The target is an Hpt domain-containing protein from Ferrimonas, possibly a single domain of it.

Target sequence: MGQQGVIMAGVMDKDKIAQLAQDAGEDMLPMLLEVFLEELVHSQQELAQAGSAELAPVAHKIKGSAATFGASALYNASGTLESVAKGIEVGDPGILKHECLEIIQRTLQIYKSEFNIGQ

Starting nanobody, numbered sequentially along the chain: DVQLVESGGGLVQPGGSLRLSCAASGDTFTIRVRGWYRQAPGKQRELVATILRSGRSRYADSVKGRFTISRDNAKNTVYLQMNSLRPEDTAVYYCNAVTLSLGVLNLGYWGQGTLVTVSS

Co-folded model of the target and the binder:
Amino acid sequence: MGQQGVIMAGVMDKDKIAQLAQDAGEDMLPMLLEVFLEELVHSQQELAQAGSAELAPVAHKIKGSAATFGASALYNASGTLESVAKGIEVGDPGILKHECLEIIQRTLQIYKSEFNIGQ
Amino acid sequence: DVQLVESGGGLVQPGGSLRLSCAASGDTFTIRVRGWYRQAPGKQRELVATILRSGRSRYADSVKGRFTISRDNAKNTVYLQMNSLRPEDTAVYYCNAVTLSLGVLNLGYWGQGTLVTVSS
């Protein structure tokens, strides 16, 4: 793995994105990444406004999208938030919600920069 | 599941215009992208235009300035307005939908195709 892969480790799984491009066709990838960014912006608003009853289903939706688009840090953060919100894992849902919101913002920035999307 | 039905194809002279329609039914709230593709005889299917749920659209270079993708959300219908048609636009045109539901991405919803023939 090159230095570029090490720098992005934990936020972006480039192998997953390459698989998405292979499955969808290279021409489709930029548009699919725009779909992901639109989903993240919506999810960020939804999570920011979520009360305790909404945390688990919102986190579950974010986790699914993160898995599909290779957003590894977001996948892990939203998975932990989901487990805590469901009472499966011990933790502070308020702290984890805040951390998940920060990781959404960082993921948006990295994906826009790496793929030059939103121009 | 999503079902797509195209209409509006036909025979037109060079320089003419056609408007294609693609009506969607089924789980339409899961649709994130609608697109138009075309396939001429002996050629690979190619992307013509896409429109995202936000309304943002993209076009193949070969059709920019001549084709416009648009939508009517009340009818779950997208349109392809094709102006200044050329013989090389002759193809079967397919509409496509990409869905996303709880992280599951499905790229494979296609209409039956509608033939556009541009010939004098």

All structures and outcomes here come from a structure prediction model rather than measurement, and real binding may differ.

The first candidate carries L107->P in the binder's CDR3, and predicted binding is sharply reduced. Leucine rests against target A24 and L32, whereas proline keeps only L32 and the pose shifts. The short ring probably cannot span this nonpolar patch, and it may also constrain the loop. The starting design remains the incumbent.

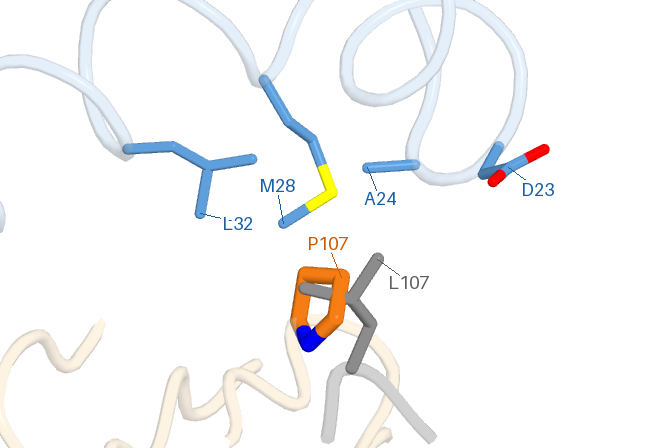
L107->P near target D23, A24, M28 and L32, with the old side chain gray, the new one orange and target residues blue. Each close-up shows one of several predicted models, with close polar atoms joined by dashes; the discussion ignores those that don't recur across predictions.

With R34->M in CDR1, the modelled interaction gets stronger. Neither side chain has a steady target contact, so the effect appears indirect. Binder framework residue Y37 now meets target M28, and L47 meets target D27 and M28, while binder R32 and L105 give up packing on target E39 and L32, respectively. Removing a charge may let the framework settle closer. This candidate becomes the incumbent.

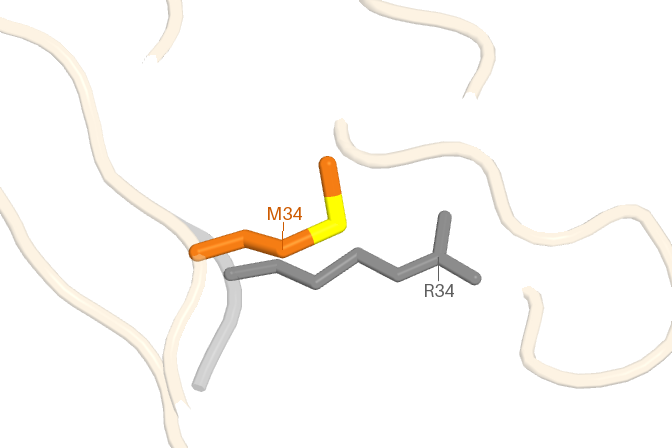
R34->M, with no target residue close enough to be drawn.

R32->Q + R58->Y, in CDR1 and CDR2, reduces predicted binding. Glutamine still touches target V35 but cannot keep arginine's salt bridge to target E39. Tyrosine retains target M31 and trades P30 for a hydrogen bond to E34, and the framework loses target M28. The missing charge pair is a plausible cause, though the changes are not separated. Neither is kept.

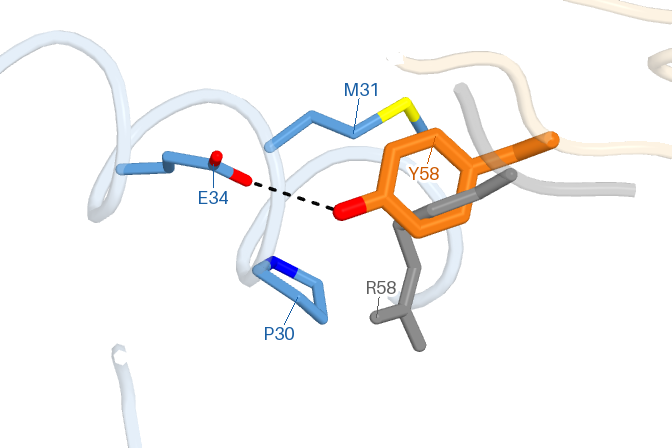
R58->Y beside target P30, M31 and E34.

The modelled interaction weakens with R56->K + S57->L in CDR2. Lysine preserves the salt bridge to target E34 but drops arginine's hydrogen bond to the backbone of target Q119. Serine only grazed target M31, and leucine finds no steady partner. The framework also lets go of target D27 and M28, which may matter more than either local difference. The incumbent stays.

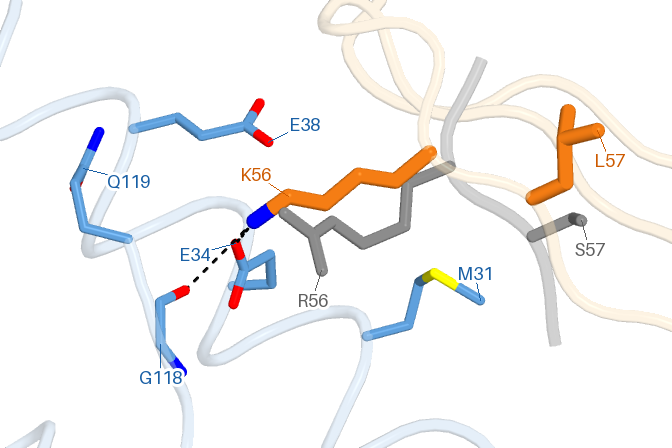
R56->K + S57->L with target M31, E34, E38, G118 and Q119.

R58->N alone leaves predicted binding essentially unchanged. Arginine lies against target P30 and M31, and the shorter asparagine reaches only M31. This CDR2 position apparently needs neither a positive charge nor the P30 contact. With nothing gained, R58 is retained.

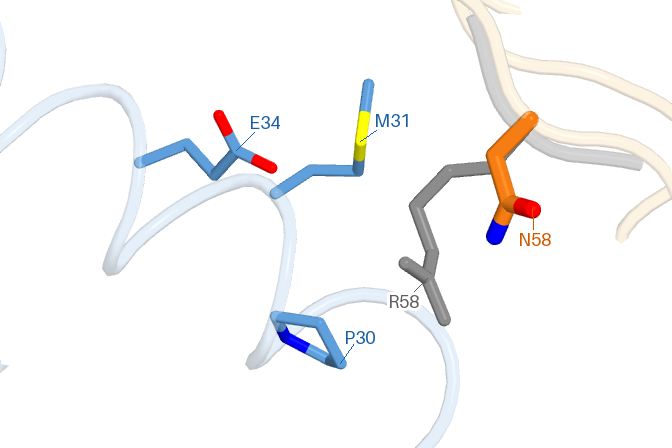
R58->N beside target P30, M31 and E34.

For T50->W + L105->Q, the modelled interaction is much weaker. In CDR2, threonine fits against target M28 and M31, while tryptophan keeps only M31. In CDR3, glutamine loses leucine's hold on target T68 and F69, and the pose moves. Crowding at 50 and added polarity at 105 could each be responsible, and both changes are discarded.

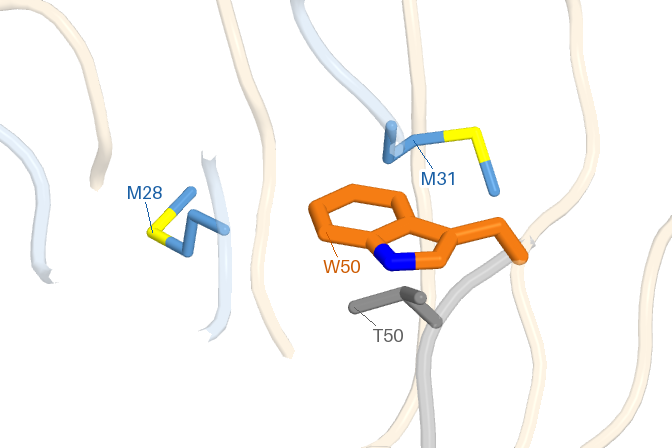
T50->W beside target M28 and M31.

Predicted binding falls with R32->E + R58->A. Glutamate keeps target V35 but replaces the salt bridge with a like charge near target E39. Alanine holds target M31 and loses P30, much as the tolerated asparagine did, so suspicion falls mainly on the charge reversal. Binder L100 and L107 also slip off target E39 and L32, respectively. The incumbent stands.

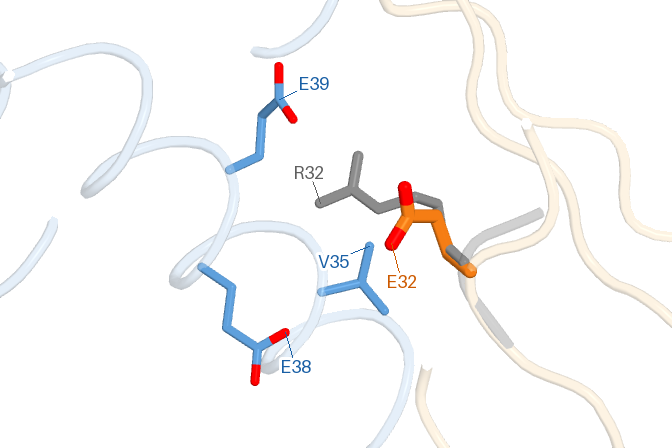
R32->E near target V35, E38 and E39.

L52->M + L105->Y greatly reduces predicted binding. In CDR2, methionine leaves target M31, keeps E34 and adds V35 and E38. Tyrosine adds target S65 to leucine's T68 and F69. However, the backbone hydrogen bond from binder G103 to target T68 disappears, as does binder T50's contact with target M28. The new contacts may come at the cost of better-placed ones, and the pair is dropped.

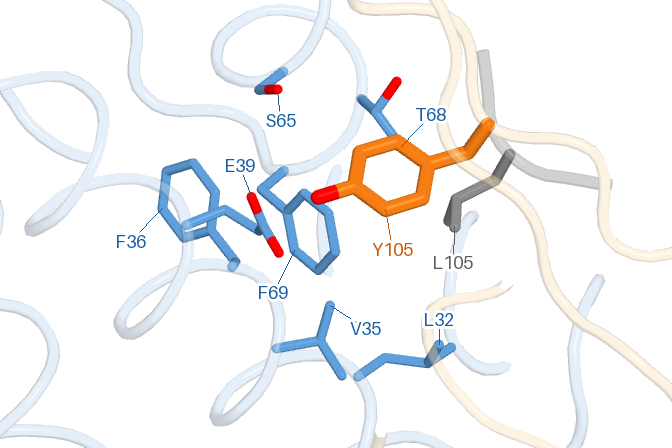
L105->Y among target L32, V35, F36, E39, S65, T68 and F69.

V98->L + L107->D, both in CDR3, makes the modelled interaction far weaker. Position 98 only brushes the target with either side chain. Aspartate loses leucine's contacts with target D23, A24 and L32, and the framework releases target D27 and M28. A short acid seems ill suited to a greasy patch bordered by target D23, although the change at 98 may contribute. Neither carries forward.

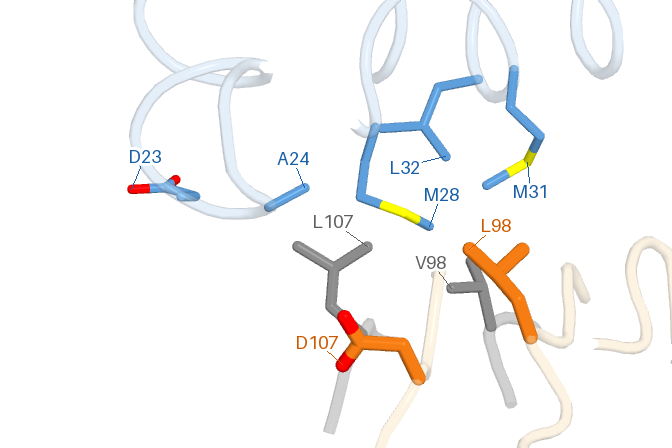
V98->L + L107->D with target D23, A24, M28, M31 and L32.

With V33->N in CDR1, predicted binding is reduced. Valine sits against target M28 and M31, while asparagine keeps only M31, and binder L47 and T50 lose target M28 too. A new salt bridge between binder R53 and target E39 does not compensate. The methionines likely prefer a nonpolar neighbour, and valine stays.

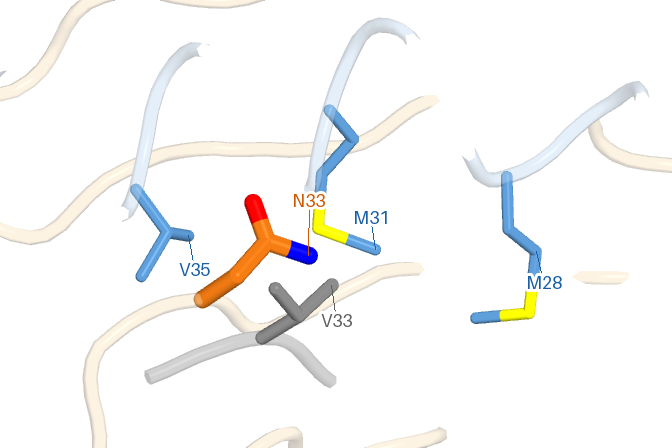
V33->N near target M28, M31 and V35.

The modelled interaction gets much weaker with L52->W + R56->Y in CDR2. Tryptophan keeps target E34 but loses M31. Tyrosine merely skims target E34 and Q119, where arginine made a salt bridge and a backbone hydrogen bond. Binder L47 and T50 again lose target M28. Bulk at 52 and lost charge at 56 are both plausible causes, and the incumbent is kept.

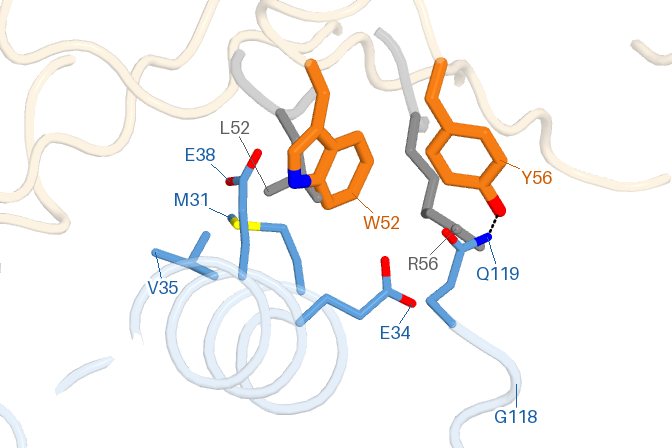
L52->W + R56->Y with target M31, E34, V35, E38, G118 and Q119.

G103->L in CDR3 causes a large drop in predicted binding. Glycine's backbone hydrogen-bonds to target T68, whereas leucine touches target G64 and loses that bond. Having no side chain probably lets the loop approach this helix closely, so glycine is retained.

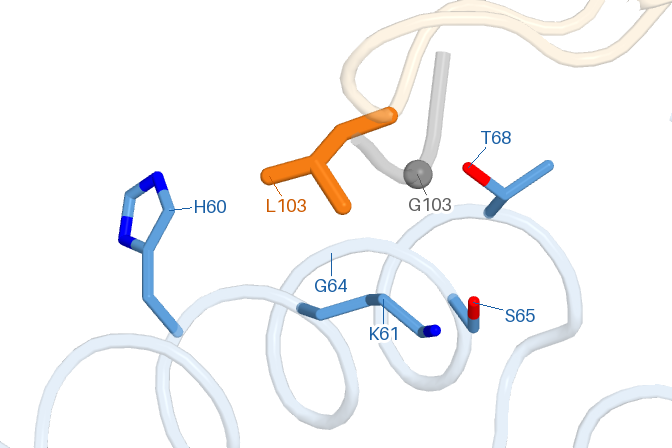
G103->L near target H60, K61, G64, S65 and T68.

Under R32->I + S54->K, predicted binding is strongly reduced. Isoleucine keeps target V35 but forfeits the E39 salt bridge. In CDR2, lysine barely reaches target E38, like serine before it, so its charge finds no steady partner. Binder L105 and L107 also lose target F69 and L32, respectively. Every candidate replacing R32 has fared worse, though each carried a second change. This one is set aside.

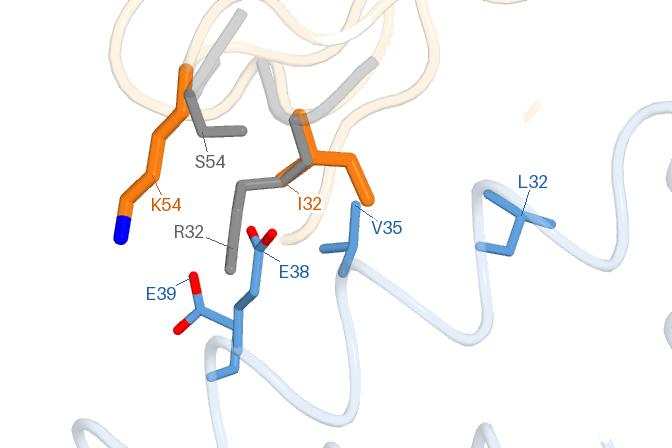
R32->I + S54->K with target L32, V35, E38 and E39.

V33->I + R56->K strengthens the modelled interaction. Isoleucine keeps valine's contacts with target M28 and M31 and extends to L32 and V35, plausibly filling the nonpolar surface more fully. Lysine maintains the salt bridge to target E34 without the Q119 hydrogen bond, and binder L105 regains target L32. Isoleucine is the likelier contributor, but it is not tested alone. Both changes enter the incumbent.

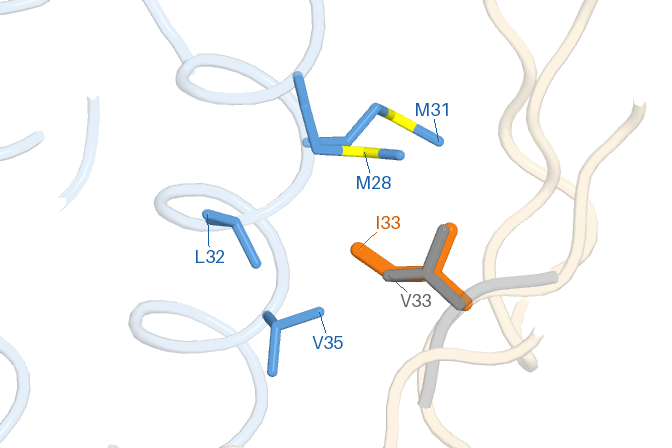
V33->I beside target M28, M31, L32 and V35.

I51->F + L107->I leaves the modelled interaction far weaker. In CDR2, position 51 goes from a glancing touch on target M31 to no steady contact. Isoleucine at 107 keeps target A24 but loses D23 and L32, and binder I33 loses target L32 as well. Leucine's shape may matter as much as its hydrophobicity, though phenylalanine could also disturb the binder's fold. The incumbent holds.

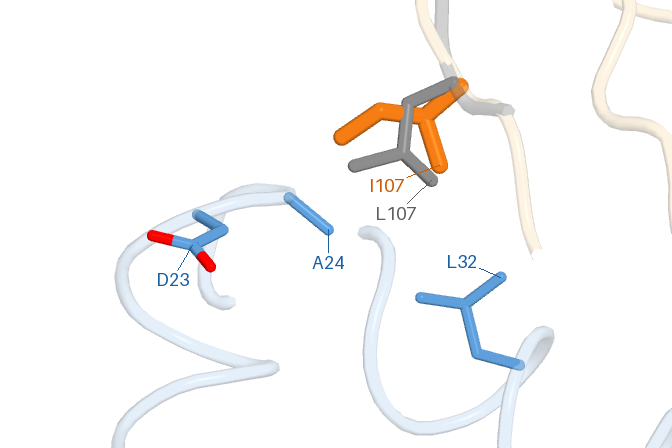
L107->I near target D23, A24 and L32.

With L100->Y + L102->A in CDR3, predicted binding is improved. Tyrosine keeps leucine's contacts with target E39 and F69, adds T68 and hydrogen-bonds to S65. Alanine gives up only a faint touch on target G64, while binder L105 loses target L32. A ring with a hydroxyl seems to suit this partly polar site, though the two changes share the credit. Both are kept.

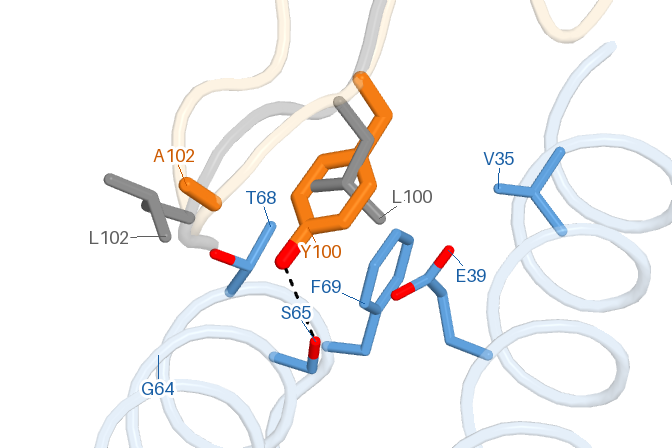
L100->Y + L102->A with target V35, E39, G64, S65, T68 and F69.

The best design combines V33->I, R34->M, R56->K, L100->Y and L102->A. Its predicted binding is far better than the starting design's, and its interface is modelled with confidence.

Final sequence: DVQLVESGGGLVQPGGSLRLSCAASGDTFTIRIMGWYRQAPGKQRELVATILRSGKSRYADSVKGRFTISRDNAKNTVYLQMNSLRPEDTAVYYCNAVTYSAGVLNLGYWGQGTLVTVSS

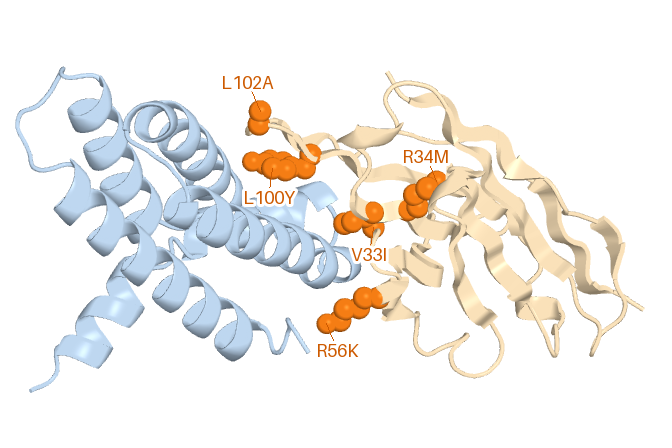
The final complex, with the target pale blue, the binder pale orange and side chains that differ from the start as orange spheres.

The predictions favor a binder that covers the target's nonpolar M28, M31, L32 and V35 with moderately sized side chains. Binder I33 spans these residues, supported by T50, L52 and framework Y37 and L47, while L107 reaches target D23, A24 and L32. Methionine does better than arginine at binder 34, apparently indirectly. Along the target's acidic edge, the favored designs keep positive charges: binder R32 for target E38 and E39, and lysine or arginine at 56 for target E34. Around target S65, T68 and F69, they use Y100, a glycine at 103 whose backbone can hydrogen-bond, and L105. Binder 58 tolerates asparagine, and 102 needs no large side chain.

The predictions argue most directly against asparagine at binder 33, leucine at 103 and proline at 107. Paired changes also caution against other replacements of L105 or L107, removing the positive charge at 32 or 56, and placing tryptophan at 50 or 52.